Engineering a nanobody against an Intestinibacter DUF3343 protein

The target is a DUF3343 domain-containing protein from Intestinibacter, or possibly one domain of it: MNEMYIISFNSTHQAIKCDKVFGKNEMDYAVLPTPREITQSCGISIKFSIENIDNVKEIIDENQIEYKGMYKIFKQDGKKQVEEIN

The starting binder is a nanobody, numbered sequentially along its chain: QVQLVESGGGLVRPGGSLRLSCAASGSIPGIANYGWYRQAPGKQRELVARIYVIGITYYADSVKGRFTISRDNAKNAVYLQMNSLKPEDTAVYYCNAQSAGEEVSAYWGQGTQVTVSS

Predicted complex (target, then binder):
């Protein structure tokens, strides 16, 4: 199953701040162009592994990183779907 | 197995310049960005510069105006031009790449030493 978990941001500044912080921690992540399915967001987003979601949330909270939302992107019936996750 | 290989490190006097190169040993599908990190003895590794595929670049405050990151997509290579070098730039420099094509993937080089001293 091809699924992807994304943190989107309201500003490039916050996305880069998150990149710096995640890079200092033992976290698997990648900074990607924001998927077309996610609107009203800056052009870069962060992909993470769902297994790390609790750690991701902790790091974001500790560093007061402002983000737009977290999303799961997956295919259902051959169509891309976007679901906001908590 | 794809590896990143850094080159161009060495010993240089303060005020001098070096150009670091990083090349992938093969194609890395879905490359999303390249970055350079550095680690001085006894210090935590820090992000020095990153170039994102959408054209955005980041530089640490300590290197702004002196360092320039660039990439060559045809060669799967990334470069760090380091000018006006200072002793505090002494560190092992690591190339990093992140891929979008699979699960979260990061690729790291083995590092190249840069030493800035009188």
């Amino acid at each position: 199953m091809n699924e992807m978990y994304i943190i989107s941001f309201n500003s490039t500044h916050q996305a880069i701040k998150c990149d710096k912080v995640f890079g200092k921690n033992e976290m698997d992540y990648a900074v990607l162009p924001t998927p077309r399915e996610i609107t009203q967001s800056c052009g870069i987003s962060i992909k993470f592994s769902i297994e790390n979601i609790d750690n991701v949330k902790e790091i974001i909270d500790e560093n007061q990183i402002e983000y737009k939302g977290m999303y799961k992107i997956f295919k259902q019936d051959g169509k891309k779907q976007v679901e906001e996750i908590n | 197995q794809v590896q990143l290989v850094e080159s161009g490190g060495g010993l240089v006097r303060p005020g001098g310049s070096l150009r670091l190169s990083c090349a992938a040993s093969g194609s890395i599908p879905g490359i999303a960005n390249y970055g350079w990190y550095r680690q001085a003895p006894g210090k935590q590794r820090e992000l020095v510069a990153r170039i994102y595929v959408i054209g955005i670049t980041y530089y640490a405050d300590s290197v702004k105006g002196r360092f320039t990151i660039s990439r060559d997509n045809a060669k799967n290579a990334v470069y760090l031009q380091m000018n006006s070098l200072k002793p505090e730039d002494t560190a092992v420099y690591y190339c990093n790449a992140q891929s979008a094509g699979e699960e979260v993937s990061a690729y790291w080089g083995q590092g190249t030493q840069v030493t800035v001293s009188s």

All structures and effects on binding described here are computed predictions, not measurements.

Step 1 makes two edits in the binder's CDR2, R to V at position 50 and Y to K at position 52, which together are predicted to impair binding severely. In the starting design, R50 forms a salt bridge with target D19, while Y52 hydrogen bonds to the same aspartate and rests against target I16, V31 and I44. The variant cannot be placed reliably on the target. Valine cannot replace the charge and lysine is a poor match for a hydrophobic patch, so either edit could be responsible. The starting design remains the incumbent, the best so far and the basis for the next edit.

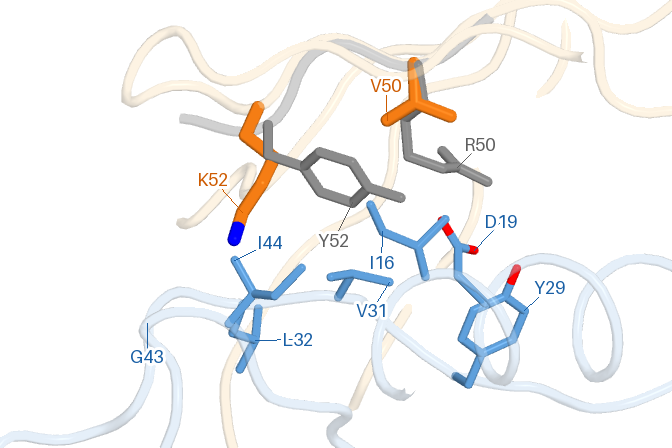
R to V at position 50 and Y to K at position 52 are laid onto the earlier pose, with old side chains gray, new ones orange, and target residues, including I16, D19, V31 and I44, blue. Here and below, any dashes link polar atoms that lie close in one sampled model; a bond that most other predictions lack is treated as absent in the text.

Step 2 changes Y to L at position 52 alone, and the variant's predicted grip is about as tight as before. Leucine keeps the contact with target V31 but gives up I16, I44 and the hydrogen bond to D19. Binder I56 now reaches target I44, and binder Y58 bonds to D19, which suggests that neighbors can cover for the missing tyrosine. The edit is not kept.

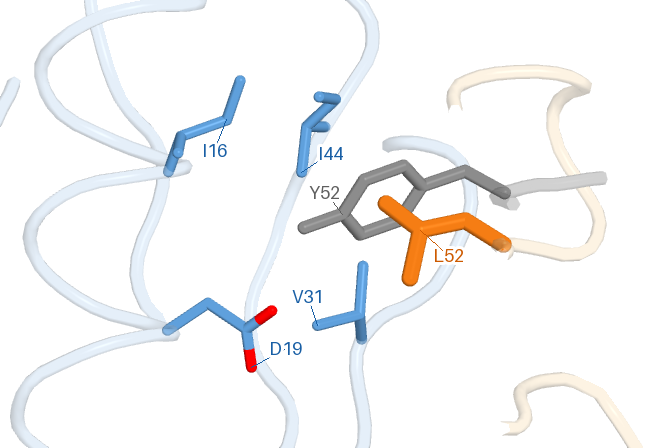
Y to L at position 52 is shown with target I16, D19, V31 and I44.

Step 3 combines R to K at position 50 with S to K at position 99, in CDR3. In brief, the prediction is much worse. S99 only grazes target A30 in the incumbent, whereas R50 holds the salt bridge to D19, and the variant has no dependable pose. Lysine keeps the charge but may lack the reach and hydrogen bonding geometry of arginine, although the edit at 99 could also be at fault.

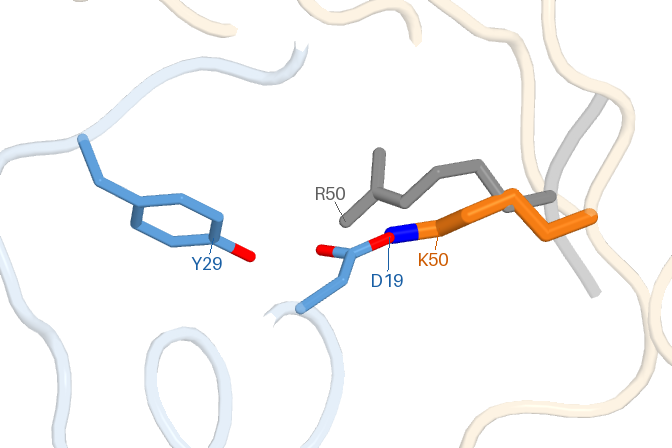
R to K at position 50 is shown with target D19 and Y29.

Step 4 changes N to K at position 33, in CDR1, and Q to E at position 98, in CDR3, and is expected to weaken binding greatly. Both original amides hydrogen bond to the target backbone, N33 at V31 and Q98 at Y29 and V31. No convincing pose emerges for the variant. An exposed strand edge plausibly suits neutral amides, which both donate and accept hydrogen bonds, better than it suits charged groups.

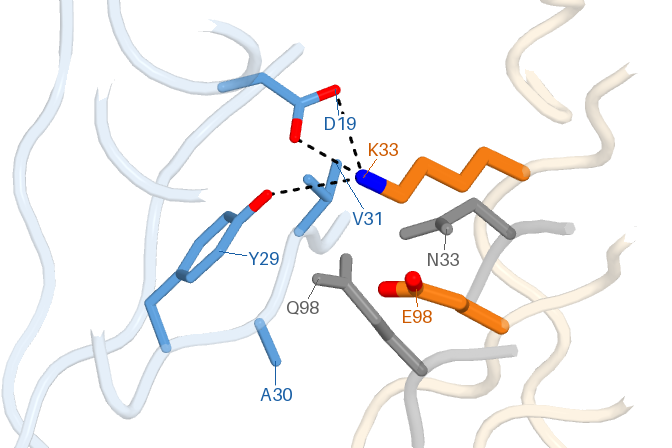
N to K at position 33 and Q to E at position 98 appear with target D19, Y29, A30 and V31.

Step 5 changes Y to W at position 52 and V to K at position 104, in CDR3. The modelled grip is far looser, and the pose is uncertain. V104 has no lasting contact at this stage, while Y52 sits among target I16, V31 and I44. Since the smaller leucine is tolerated there, tryptophan may be too bulky, but the lysine's effect cannot be separated out.

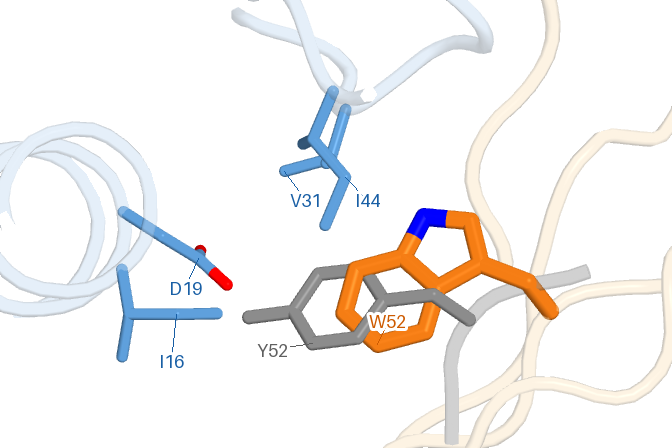
Y to W at position 52 is shown with target I16, D19, V31 and I44.

Step 6 changes E to P at position 103, in CDR3, and the predicted result is, in a word, better. Neither residue holds a contact with the target, but the surrounding loop gains some: the backbone of binder A100 hydrogen bonds to target K47, and binder E102 forms a salt bridge with it. Binder Q98 trades its bond to the backbone of target Y29 for one to the side chain, and binder I54 leaves target I44. Proline restricts the backbone and may favor a loop shape that presents its neighbors to K47. This variant becomes the incumbent.

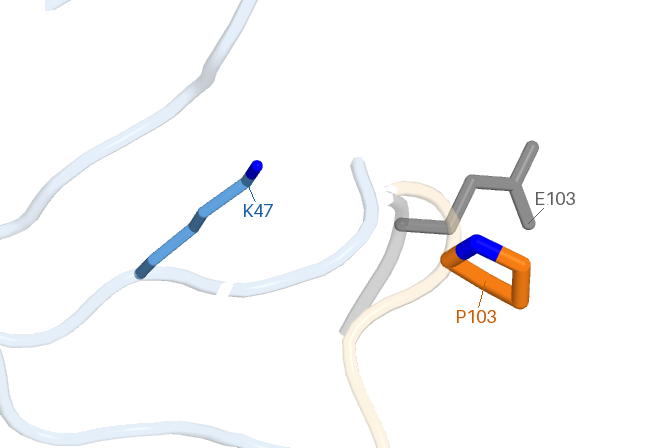
E to P at position 103 is shown with target K47.

Step 7 changes R to L at position 50 and Y to V at position 58, both in CDR2, at a heavy predicted cost to binding. In the incumbent, R50 pairs with target D19 and Y58 lies against target I16 and K20. The variant finds no reliable pose. Replacing the partner of an aspartate with a hydrocarbon is a likely cause, though the smaller side chain at 58 may contribute.

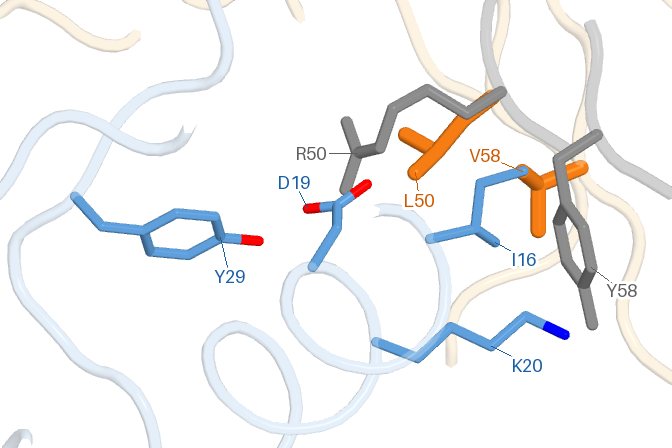
R to L at position 50 and Y to V at position 58 appear with target I16, D19, K20 and Y29.

Step 8 changes V to Q at position 104 and S to Y at position 105, in CDR3, and the computed grip is looser. In the present incumbent, V104 lies against target D28, Y29, A30 and K47, and S105 merely brushes Y29. Q104 leaves this surface, and Y105 takes it over, extending to target F48 and S49. However, hydrogen bonds from binder Q98 to target Y29 and from binder G101 to target K47 disappear. These losses may outweigh the wider coverage, and the edits are dropped.

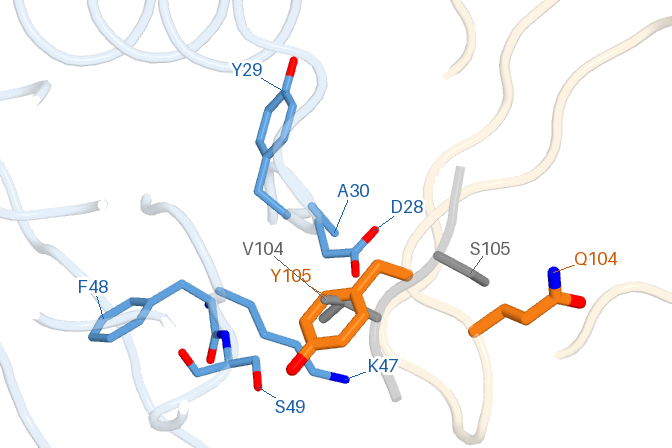
V to Q at position 104 and S to Y at position 105 appear with target D28, Y29, A30, K47, F48 and S49.

Step 9 changes N to D at position 33 and I to V at position 54, in CDR2, and is predicted to impair binding sharply. The variant has no trustworthy pose. I54 has no persistent contact in the incumbent, so suspicion falls on position 33, where aspartate cannot donate a hydrogen bond to the backbone of target V31 as asparagine can. This agrees with step 4, though neither step isolates the position.

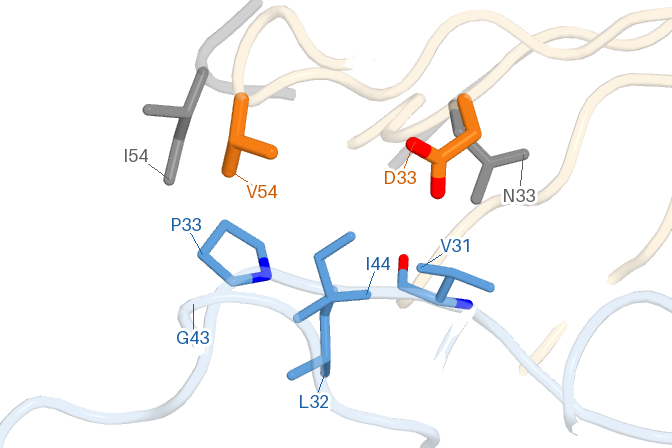
N to D at position 33 and I to V at position 54 appear with target V31, L32, P33, G43 and I44.

Step 10 changes Y to S at position 58, leaving the predicted grip essentially unchanged. The ring's packing against target I16 and K20 gives way to faint contact with I16 and D19. The pose shifts, bringing binder framework residues Q44 against target E26 and L47 against target D19 and G23, which may compensate. The incumbent keeps its tyrosine.

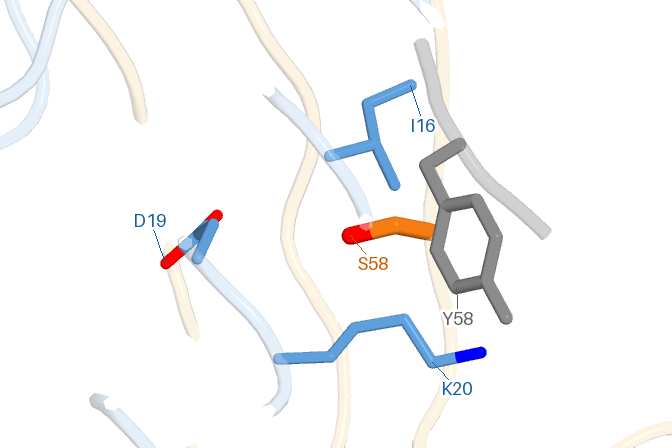
Y to S at position 58 is shown with target I16, D19 and K20.

Step 11 changes R to G at position 50. Put briefly, the prediction is far worse. Glycine offers no side chain to pair with or pack against target D19, and no reliable pose remains. Because this edit stands alone, it gives the clearest evidence that the modelled interface depends on R50, and the loss of that arginine could also account for steps 1, 3 and 7.

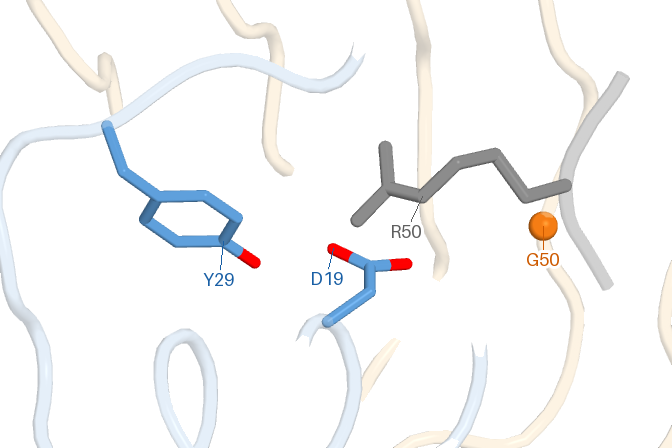
R to G at position 50 is shown with target D19 and Y29.

Step 12 changes A to V at position 100 and S to T at position 105, and is expected to weaken binding a great deal. V100 still touches target L32 but lacks alanine's backbone hydrogen bond to target K47. T105 loses serine's slight contact with target Y29, and binder Q98 no longer bonds to that tyrosine. Both new residues are beta-branched and may distort CDR3, though their separate effects are unknown.

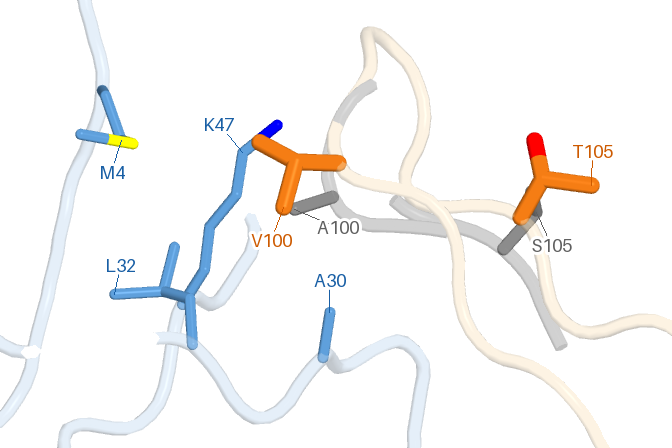
A to V at position 100 and S to T at position 105 appear with target M4, A30, L32 and K47.

Step 13 changes I to T at position 54 and I to L at position 56, in CDR2, and the modelled grip is tighter. T54 settles against target P33, where I54 had no stable contact, while L56 only skims target T12, I16 and I44, the last of which I56 packed against. Elsewhere, binder Q98 gains a hydrogen bond to target D19, and binder Y37 and V104 reach target G23 and F48, respectively. Binder Y52 withdraws from target I16 and I44. The benefit may come from this redistribution of contacts and cannot be assigned to either edit alone. Both pass into the new incumbent.

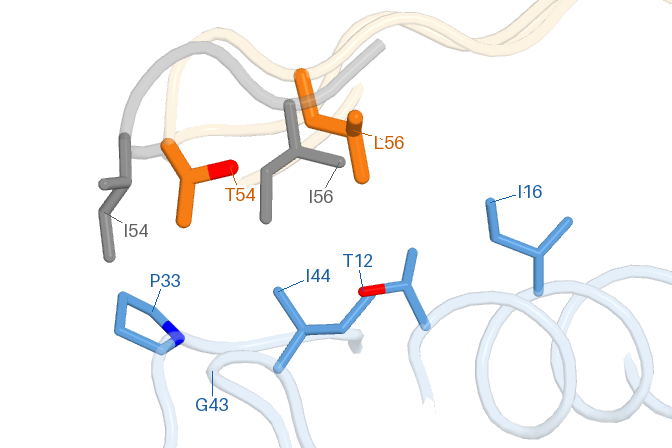
I to T at position 54 and I to L at position 56 appear with target T12, I16, P33, G43 and I44.

Step 14 changes L to G at position 56 and Y to K at position 58, and the computed verdict is much worse. L56 makes only light contacts in the incumbent, whereas Y58 rests on target I16 and K20 and hydrogen bonds to K20. The variant's placement is unresolved. Since serine was tolerated at 58, loss of the ring seems an incomplete explanation. Lysine may repel K20, or glycine may make the loop too flexible.

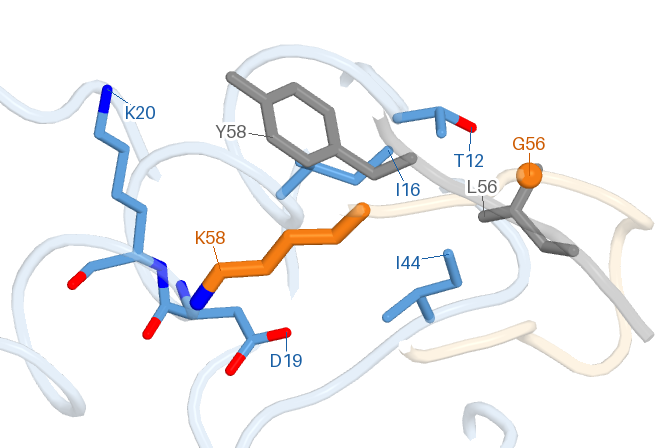
L to G at position 56 and Y to K at position 58 appear with target T12, I16, D19, K20 and I44.

Step 15 changes V to P at position 104 and S to K at position 105, which together are predicted to improve binding. P104 covers target Y29, K47 and F48 as valine did, and K105, like serine, only grazes target D28 and Y29. Binder R50 gains a hydrogen bond to Y29 and loses packing against D19 while keeping its salt bridge. These contacts explain little. A stiffer loop or a positive charge near the acidic D28 might help, and both edits enter the incumbent.

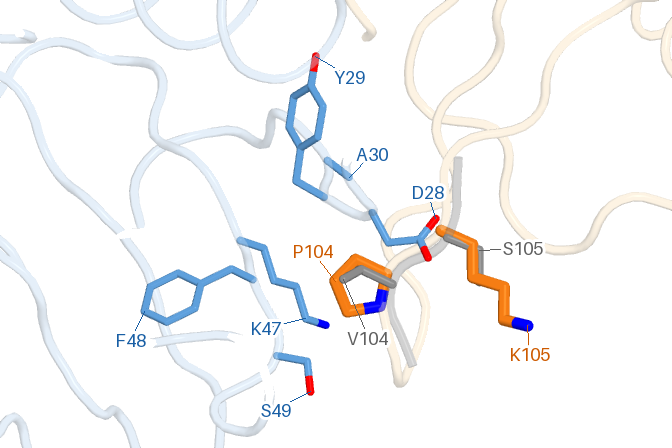
V to P at position 104 and S to K at position 105 appear with target D28, Y29, A30, K47, F48 and S49.

Step 16 changes V to S at position 53, in CDR2, and S to T at position 99, and the predicted grip is looser. V53 sits against target P33, which the smaller, polar serine hardly reaches. Position 99 stays in marginal contact with target A30, but neighboring Q98 loses its hydrogen bond to target D19. Either loss could explain the decline, and the incumbent stands.

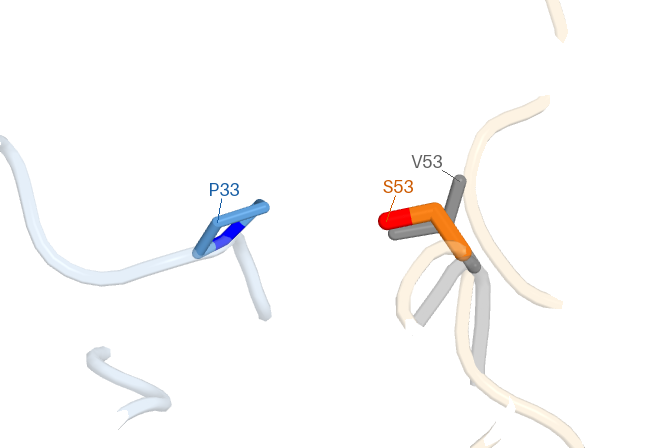
V to S at position 53 is shown with target P33.

The best design overall comes from step 15. It carries T54, L56, P103, P104 and K105, and is predicted to bind far better than the starting design, with a confidently modelled interface.

Its sequence is: QVQLVESGGGLVRPGGSLRLSCAASGSIPGIANYGWYRQAPGKQRELVARIYVTGLTYYADSVKGRFTISRDNAKNAVYLQMNSLKPEDTAVYYCNAQSAGEPPKAYWGQGTQVTVSS

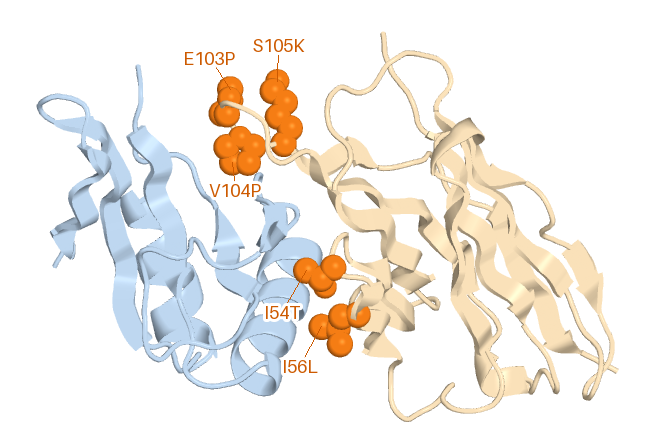
The whole final complex is shown with the target pale blue, the binder pale orange, and side chains that differ from the start as orange spheres.

Against this target, the predictions favor arginine at binder position 50 to pair with target D19, supported by hydrogen bonds from Y52 and Q98. They also favor neutral amides at binder positions 33 and 98, facing the target backbone at V31, although that evidence comes from paired edits. Tyrosine serves at 52 and 58, with leucine tolerated at the former and serine at the latter in earlier designs. Binder V53 and T54 supply compact side chains to cover target P33.

In CDR3, the predictions favor proline at 103, apparently to direct the loop backbone and E102 toward target K47, and proline at 104, against target Y29, K47 and F48, together with lysine at 105. They argue most clearly against replacing R50. With the caution due to paired edits, they also disfavor charges at 33 and 98, lysine or tryptophan at 52, lysine at 58, serine at 53, and CDR3 edits that sacrifice backbone hydrogen bonds to target K47.